The starting design is a 75-residue helical minibinder with no reliably predicted position on its target, an ArsR family transcriptional regulator from Thermoprotei.

Target sequence: MRVLGKVERLRILALLRRRPMYVSEIARMLGMPYPLVHLHLKAMERVGLVESRYEMVTGARPHVRRYYRARDFRIVITPDLIARLAGGEGGEG

Starting design: MKRKRIIEDLRIFKEYLGIDDEKANRFLSLLEKLSNEDFIKGIESIVEFFKENKGEEGDDDFDFDDWRDDLIERL

Computed backbone of the complex, before any changes:
């Protein structure tokens, strides 16, 4: 299991928790190559962590664009985070 | 500065797609020297080349048009 791949997926999820985004937007914000972001999103979609939707973009050239959003359930690593915060050792900071 | 970053992204994408083409590498190096107008046309051409030359395992769900627009917007 690749640790770097998990970090990249977590970074993508953190962005998508704020708002839905296009692939290009995620790639730009994380400094990741567009195709790599695409592959992570496909993998996360397959396991239900994110979903894609299509939006009609109106204006001079109406067209359809694909964007992603985080699914609302099971996005929690809260027990591990809470345990670390409650452990007090991180309280030195 | 922006051109060099775009060219770097194109090189990374080329490797990701598994396109091992020395002519494509030389074309990417020549992009840096083009006029602004020709640089945009160069991006459009190289993205189309990648779309046509991706391996058979290429992701048919990949949006090359969106990627092309992303590269141009970074200018």
């Amino acid at each position: 299991m690749r640790v770097l791949g998990k970090v990249e997926r977590l970074r993508i999820l953190a962005l998508l928790r704020r708002r839905p985004m296009y692939v290009s937007e995620i790639a730009r914000m994380l400094g990741m190559p567009y195709p790599l972001v695409h592959l992570h999103l496909k993998a996360m979609e397959r396991v239900g962590l994110v979903e894609s939707r299509y939006e009609m973009v109106t204006g001079a050239r109406p067209h359809v664009r694909r964007y992603y959003r985080a699914r609302d359930f099971r996005i929690v690593i809260t027990p591990d985070l809470i345990a670390r915060l409650a452990g007090g050792e991180g309280g030195e900071g | 500065m922006k051109r060099k970053r775009i060219i770097e992204d194109l090189r990374i994408f080329k490797e990701y797609l598994g396109i091992d083409d020395e002519k494509a590498n030389r074309f990417l190096s020549l992009l840096e020297k083009l006029s602004n107008e020709d640089f945009i046309k160069g991006i459009e051409s190289i993205v189309e080349f990648f779309k046509e030359n991706k391996g058979e395992e290429g992701d048919d769900d990949f949006d090359f048009d969106d990627w092309r627009d992303d590269l141009i917007e970074r200018l």

All structures and binding effects here come from computation, not experiment. Each design mutates the baseline, the best binder so far, and is compared with it.

What happens with Y to F at position 16 (helix 1), D to H at 59 (a loop) and D to A at 70 (helix 4)?

Result: Predicted binding is reduced. Neither version settles on the target, so contacts cannot explain the drop. The baseline stays.

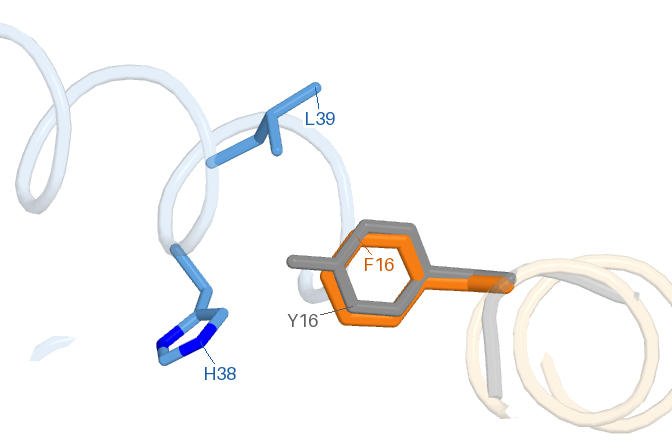
Y to F at position 16 near target H38 and L39, with the old binder laid onto the new pose (old side chain gray, new orange, target blue). Here and below, any dashes link polar atoms that lie close in one sampled model; a bond that most other predictions lack is treated as absent in the text.

What does D to E at position 66, in helix 4, do?

Result: Predicted binding is essentially unchanged, and the mutation is not kept. A defined pose does appear, however. The longer acid lies against target S24 and Y34, hydrogen-bonds to both, and forms a salt bridge with target R65.

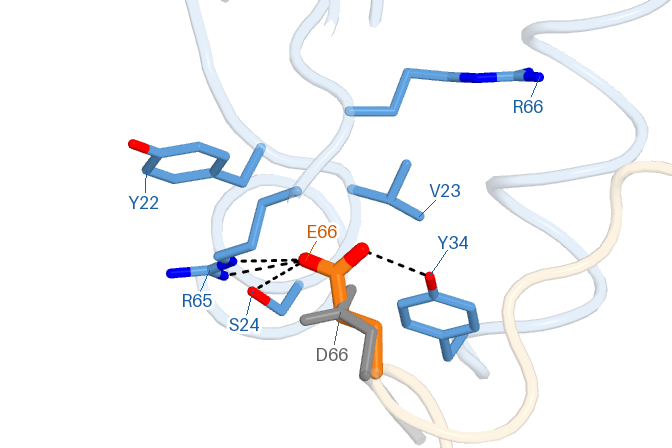
D to E at position 66, with target S24, Y34 and R65.

What if D to E at position 66 comes with W to F at 67 and D to F at 70?

Result: Computed binding goes up, and all three mutations enter the baseline. E66 makes the same polar contacts. F67 rests on target Y34 and P35, and F70 on target S24, A27, R28 and Y34. Since E66 alone is neutral, added nonpolar contact around Y34 probably matters, though neither phenylalanine is tested alone.

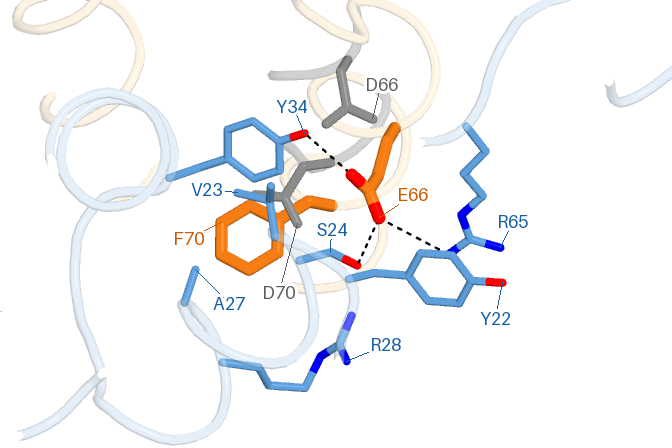
D to E at position 66 and D to F at 70, with target S24, A27, R28, Y34 and R65.

How do D to I at position 9, F to M at 13 and D to Y at 65 fare?

Result: The set is predicted to be strongly deleterious, and the pose becomes uncertain. In helix 1 of the baseline, D9 touches target P33 and P35 and hydrogen-bonds to the Y34 backbone, while F13 meets P35. Isoleucine's side chain cannot hydrogen-bond and methionine lacks a ring, so either may contribute. Binder D65 has no persistent contact to lose.

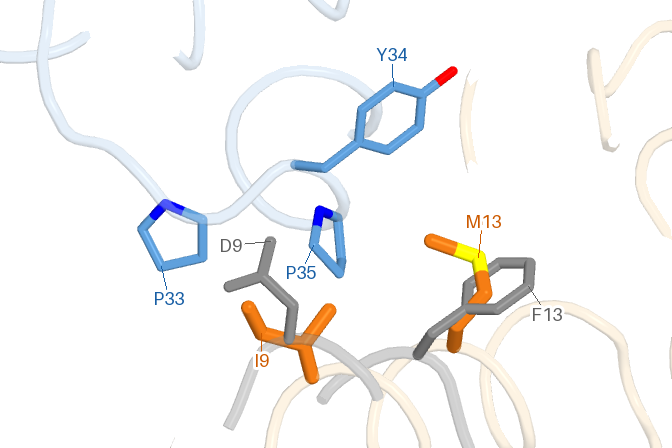
D to I at position 9 and F to M at 13, with target P33, Y34 and P35.

What about R to K at position 5 with E to P at 66?

Result: Computed binding goes down, with no dependable pose. Binder R5, in helix 1, normally hydrogen-bonds to the backbone of target G31, which the shorter lysine may miss. Proline cannot supply the polar contacts of E66 and may distort helix 4.

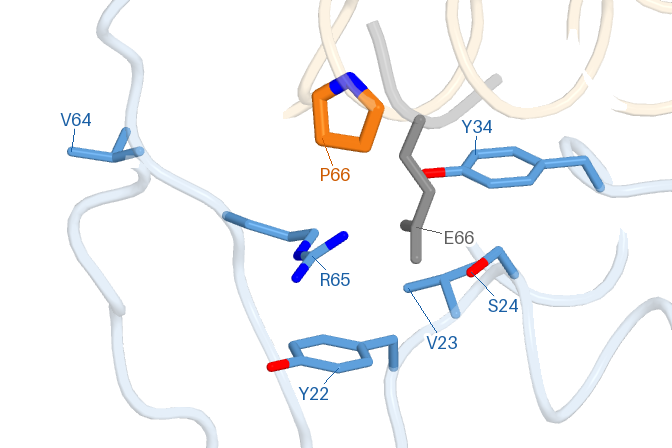
E to P at position 66, with target S24, Y34 and R65.

What follows from D to W at position 63 and E to Q at 66?

Result: Predicted binding is greatly reduced, and the binder's placement is unclear. Loop residue D63 only grazes target Y34, R65 and R66, and tryptophan may crowd that spot. Glutamine can hydrogen-bond but cannot form a salt bridge. Removing acids beside target arginines is a plausible cost.

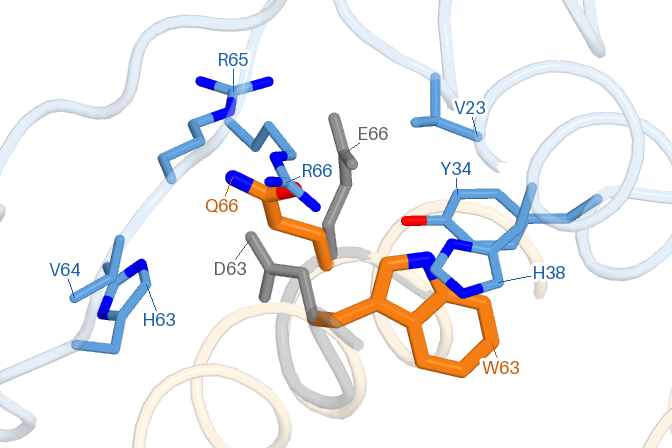
E to Q at position 66 and D to W at 63, laid onto the baseline pose near target Y34, R65 and R66.

What does D to N at position 9 do?

Result: Computed binding goes up sharply, and N9 joins the baseline. Like aspartate, it touches target P33 and P35 and hydrogen-bonds to the Y34 backbone, so the contacts do not explain the gain. A neutral amide may be easier than a charge to bury beside prolines.

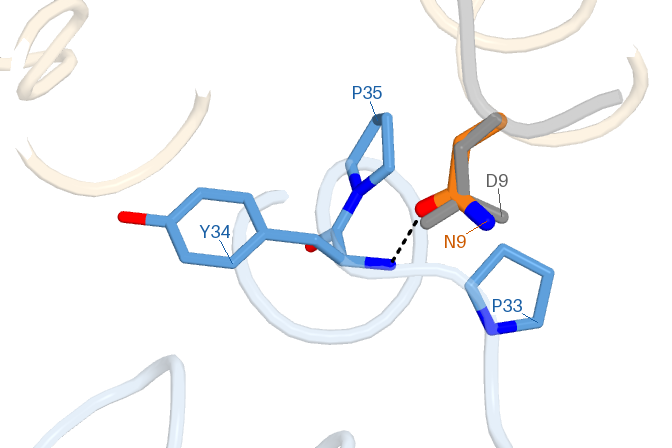
D to N at position 9, with target P33, Y34 and P35.

How does the binder respond to Y to L at position 16 and F to V at 62?

Result: Computed binding goes down steeply, and no clear pose remains. In the baseline, Y16 leans on target H38 and L39, and loop residue F62 on target Y34 and H38. Smaller aliphatic side chains may leave this surface poorly covered.

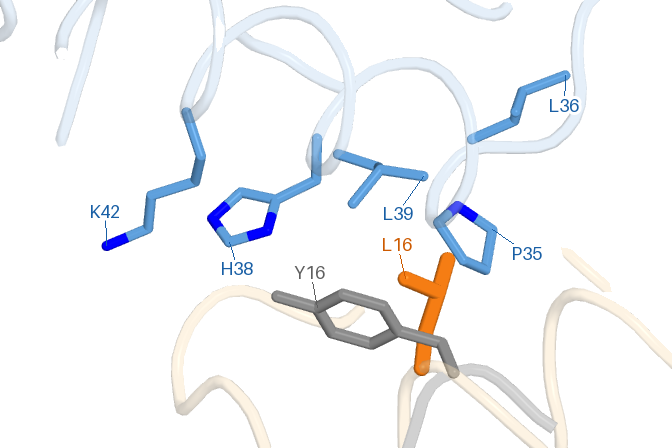
Y to L at position 16, with target H38 and L39.

What about Y to M at position 16, D to N at 61 and R to A at 68?

Result: These are predicted to be highly deleterious together, leaving the pose unresolved. Besides losing the Y16 ring, the binder loses the charge of loop residue D61, which forms a salt bridge and a backbone hydrogen bond with target R66. Binder R68 has no lasting target contact. The individual effects cannot be separated.

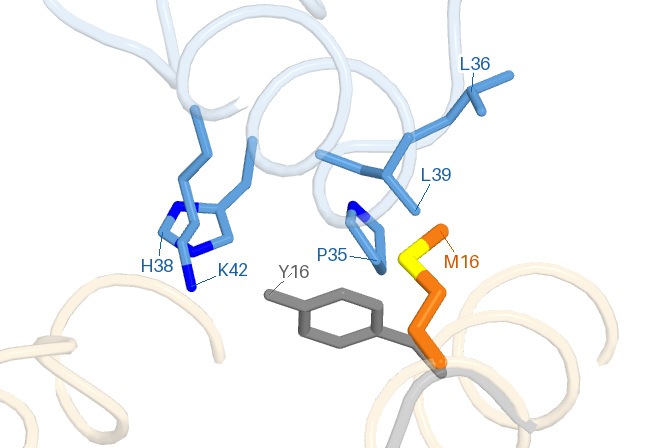
Y to M at position 16, laid onto the baseline pose near target H38 and L39.

What comes of N to E at position 9, Y to F at 16 and F to Y at 70?

Result: Predicted binding is reduced, although the pose holds. F16 still meets target H38 and L39. Y70 keeps target S24, A27 and Y34 and adds R28. E9 retains P33 and the backbone hydrogen bond but loses P35. Restoring a charge there may be the cost, consistent with N outperforming D, but it is not isolated.

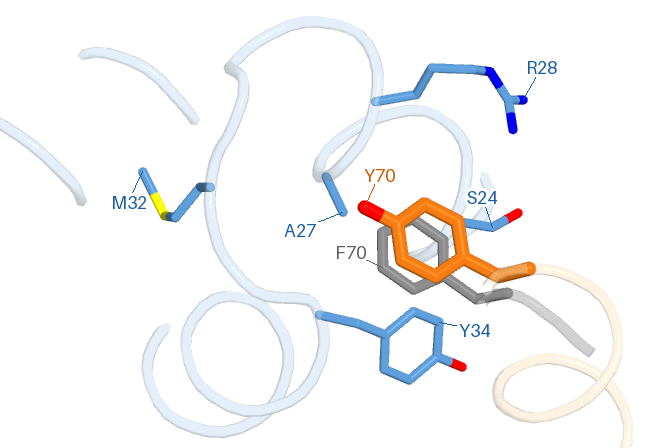
F to Y at position 70, with target S24, A27, R28 and Y34.

How do L to A at position 30 and F to V at 62 compare with the baseline?

Result: Predicted binding is much reduced, and the binder has no definite position. L30, in helix 2, makes no regular target contact, though it may support the fold. Valine removes the ring that lies against target Y34 and H38, the more direct suspect.

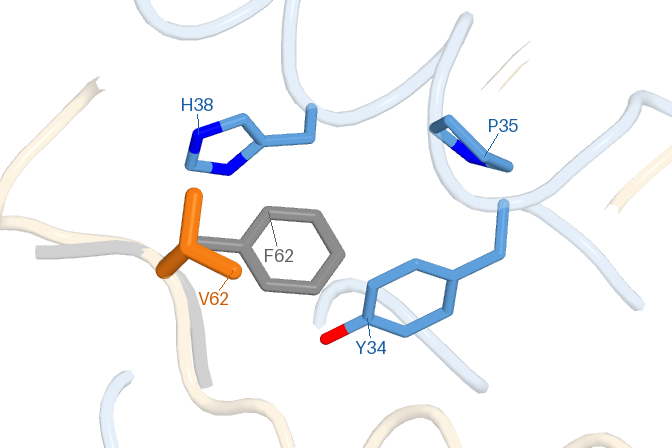
F to V at position 62, laid onto the baseline pose near target Y34, P35 and H38.

What happens with Y to R at position 16, E to Y at 66 and F to L at 70?

Result: Computed binding goes far down, without a trustworthy pose. Arginine brings charge to the contact with target H38 and L39, tyrosine cannot make the salt bridge to target R65, and leucine offers less surface to target S24, A27 and Y34. Any could be responsible.

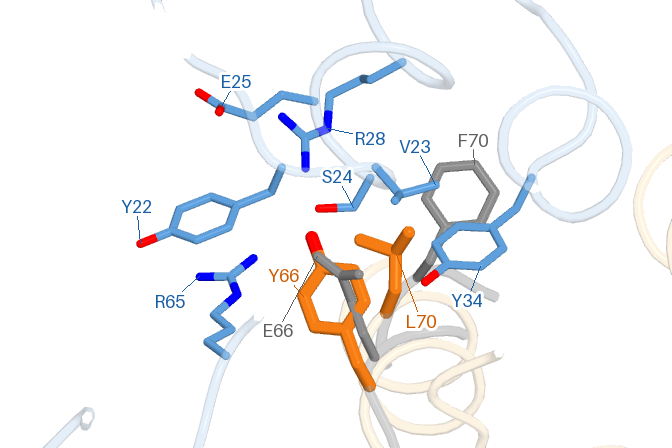
E to Y at position 66 and F to L at 70, laid onto the baseline pose near target S24, Y34 and R65.

What if helix 4 takes E to Q at position 66, F to Y at 67 and E to K at 73?

Result: The combination is predicted to be very deleterious, and the pose is no longer defined. Baseline E66 and E73 pair with target R65 and R28, respectively. Both acids disappear, and lysine may repel R28. Tyrosine also adds a hydroxyl to the ring that meets target Y34 and P35.

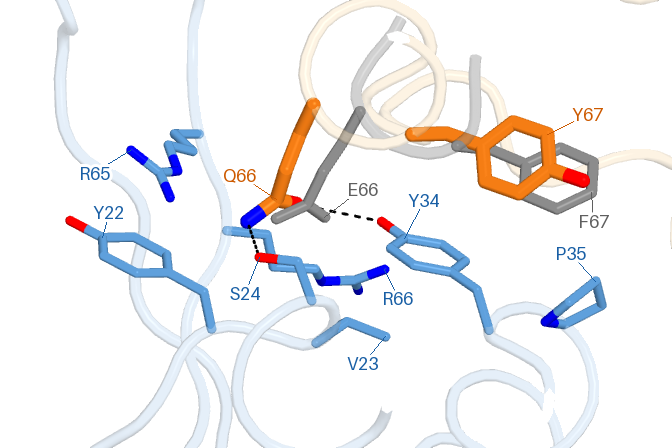
E to Q at position 66 and F to Y at 67, with target S24, Y34, P35 and R65.

What is the effect of I to T at position 12, F to M at 67 and R to V at 74?

Result: Predicted binding is sharply reduced, yet the contacts hardly change. T12, in helix 1, still touches target P33 and P35, and M67 still meets target Y34 and P35. Only the faint contact of binder R74 with target R28 disappears. Flexible methionine may fit less well than a ring.

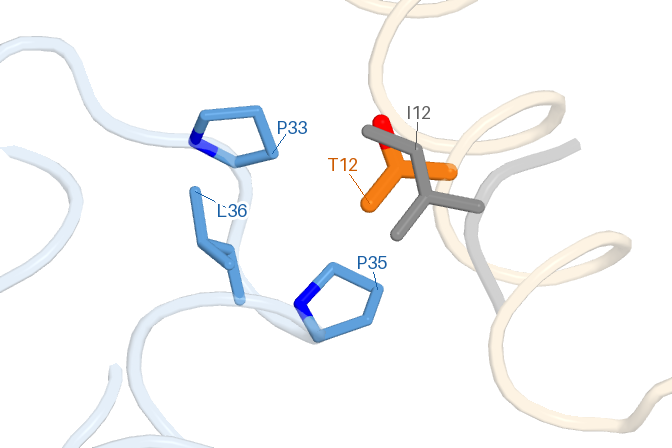
I to T at position 12, with target P33, P35 and L36.

And I to T at position 12 with F to Y at 13?

Result: Predicted binding is improved, and both mutations enter the baseline. T12 keeps target P33 and P35, and Y13 keeps P35. Elsewhere, binder D61 gains target K42 and F62 gains P35, while Y16 loses H38, suggesting a small shift in seating. Neither mutation can be credited alone, but the previous drop now seems more likely to stem from position 67 or 74.

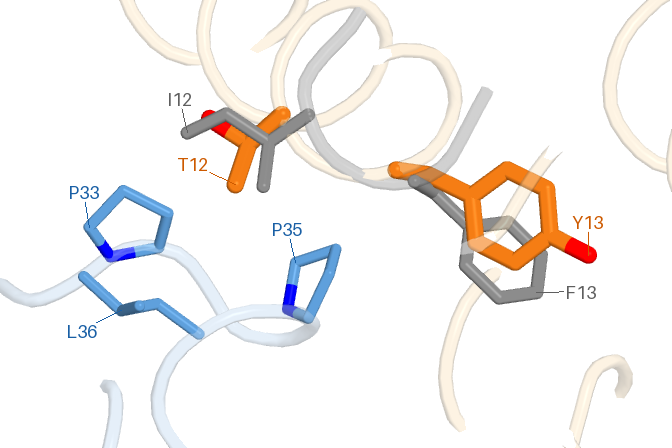
I to T at position 12 and F to Y at 13, with target P33, P35 and L36.

What do F to V at position 62 and R to Q at 74 do?

Result: Computed binding goes down heavily, and the pose turns unreliable. Baseline F62 covers target Y34, P35 and H38, whereas R74 has no consistent contact. Every design with V62 fares much worse, which suggests the ring matters, although this mutation is never tested alone.

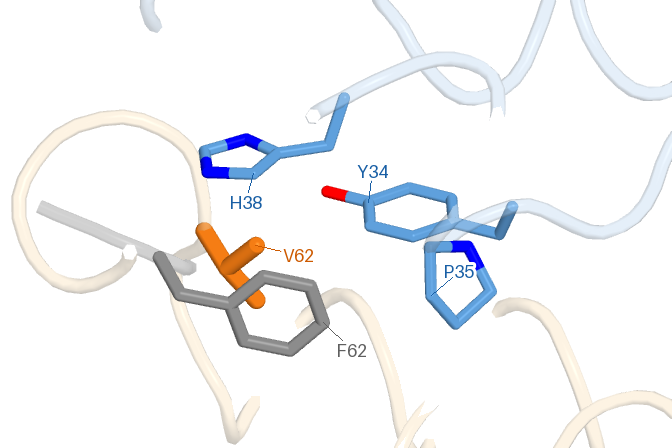
F to V at position 62, laid onto the baseline pose near target Y34, P35 and H38.

The best design overall carries N9, T12, Y13, E66, F67 and F70. Its predicted binding is greatly improved over the start, and its interface is modelled with confidence.

Final design: MKRKRIIENLRTYKEYLGIDDEKANRFLSLLEKLSNEDFIKGIESIVEFFKENKGEEGDDDFDFDEFRDFLIERL

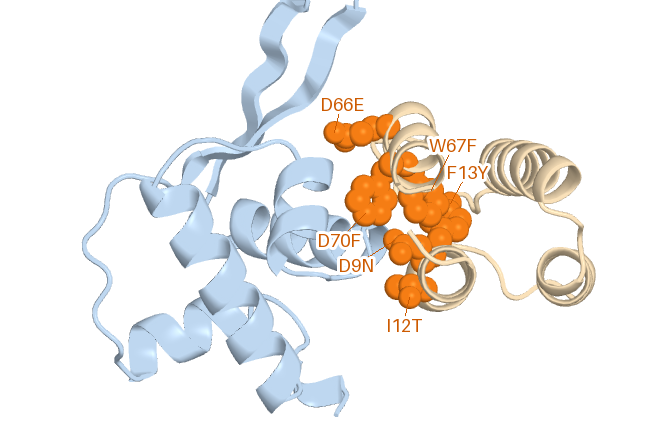
The whole final complex, with the target pale blue, the binder pale orange and side chains that differ from the start as orange spheres.

The predictions favor a binder that covers target P33, Y34 and P35 and the nearby H38 and L39. The clearest preference is a neutral amide at binder position 9, hydrogen-bonded to the Y34 backbone. Beside it, T12 and Y13 meet the proline patch, and Y16 and L17 reach target L39. Phenylalanines at 62, 67 and 70 surround target Y34.

Around this core, the predictions favor acids facing the target's basic residues: binder D61 toward K42 and R66, E66 toward R65, and E73 toward R28. They suggest avoiding a negative charge at position 9, loss of those acids, and nonaromatic side chains at 13, 16, 62, 67 and 70, though most of these warnings rest on mutations tested in combination.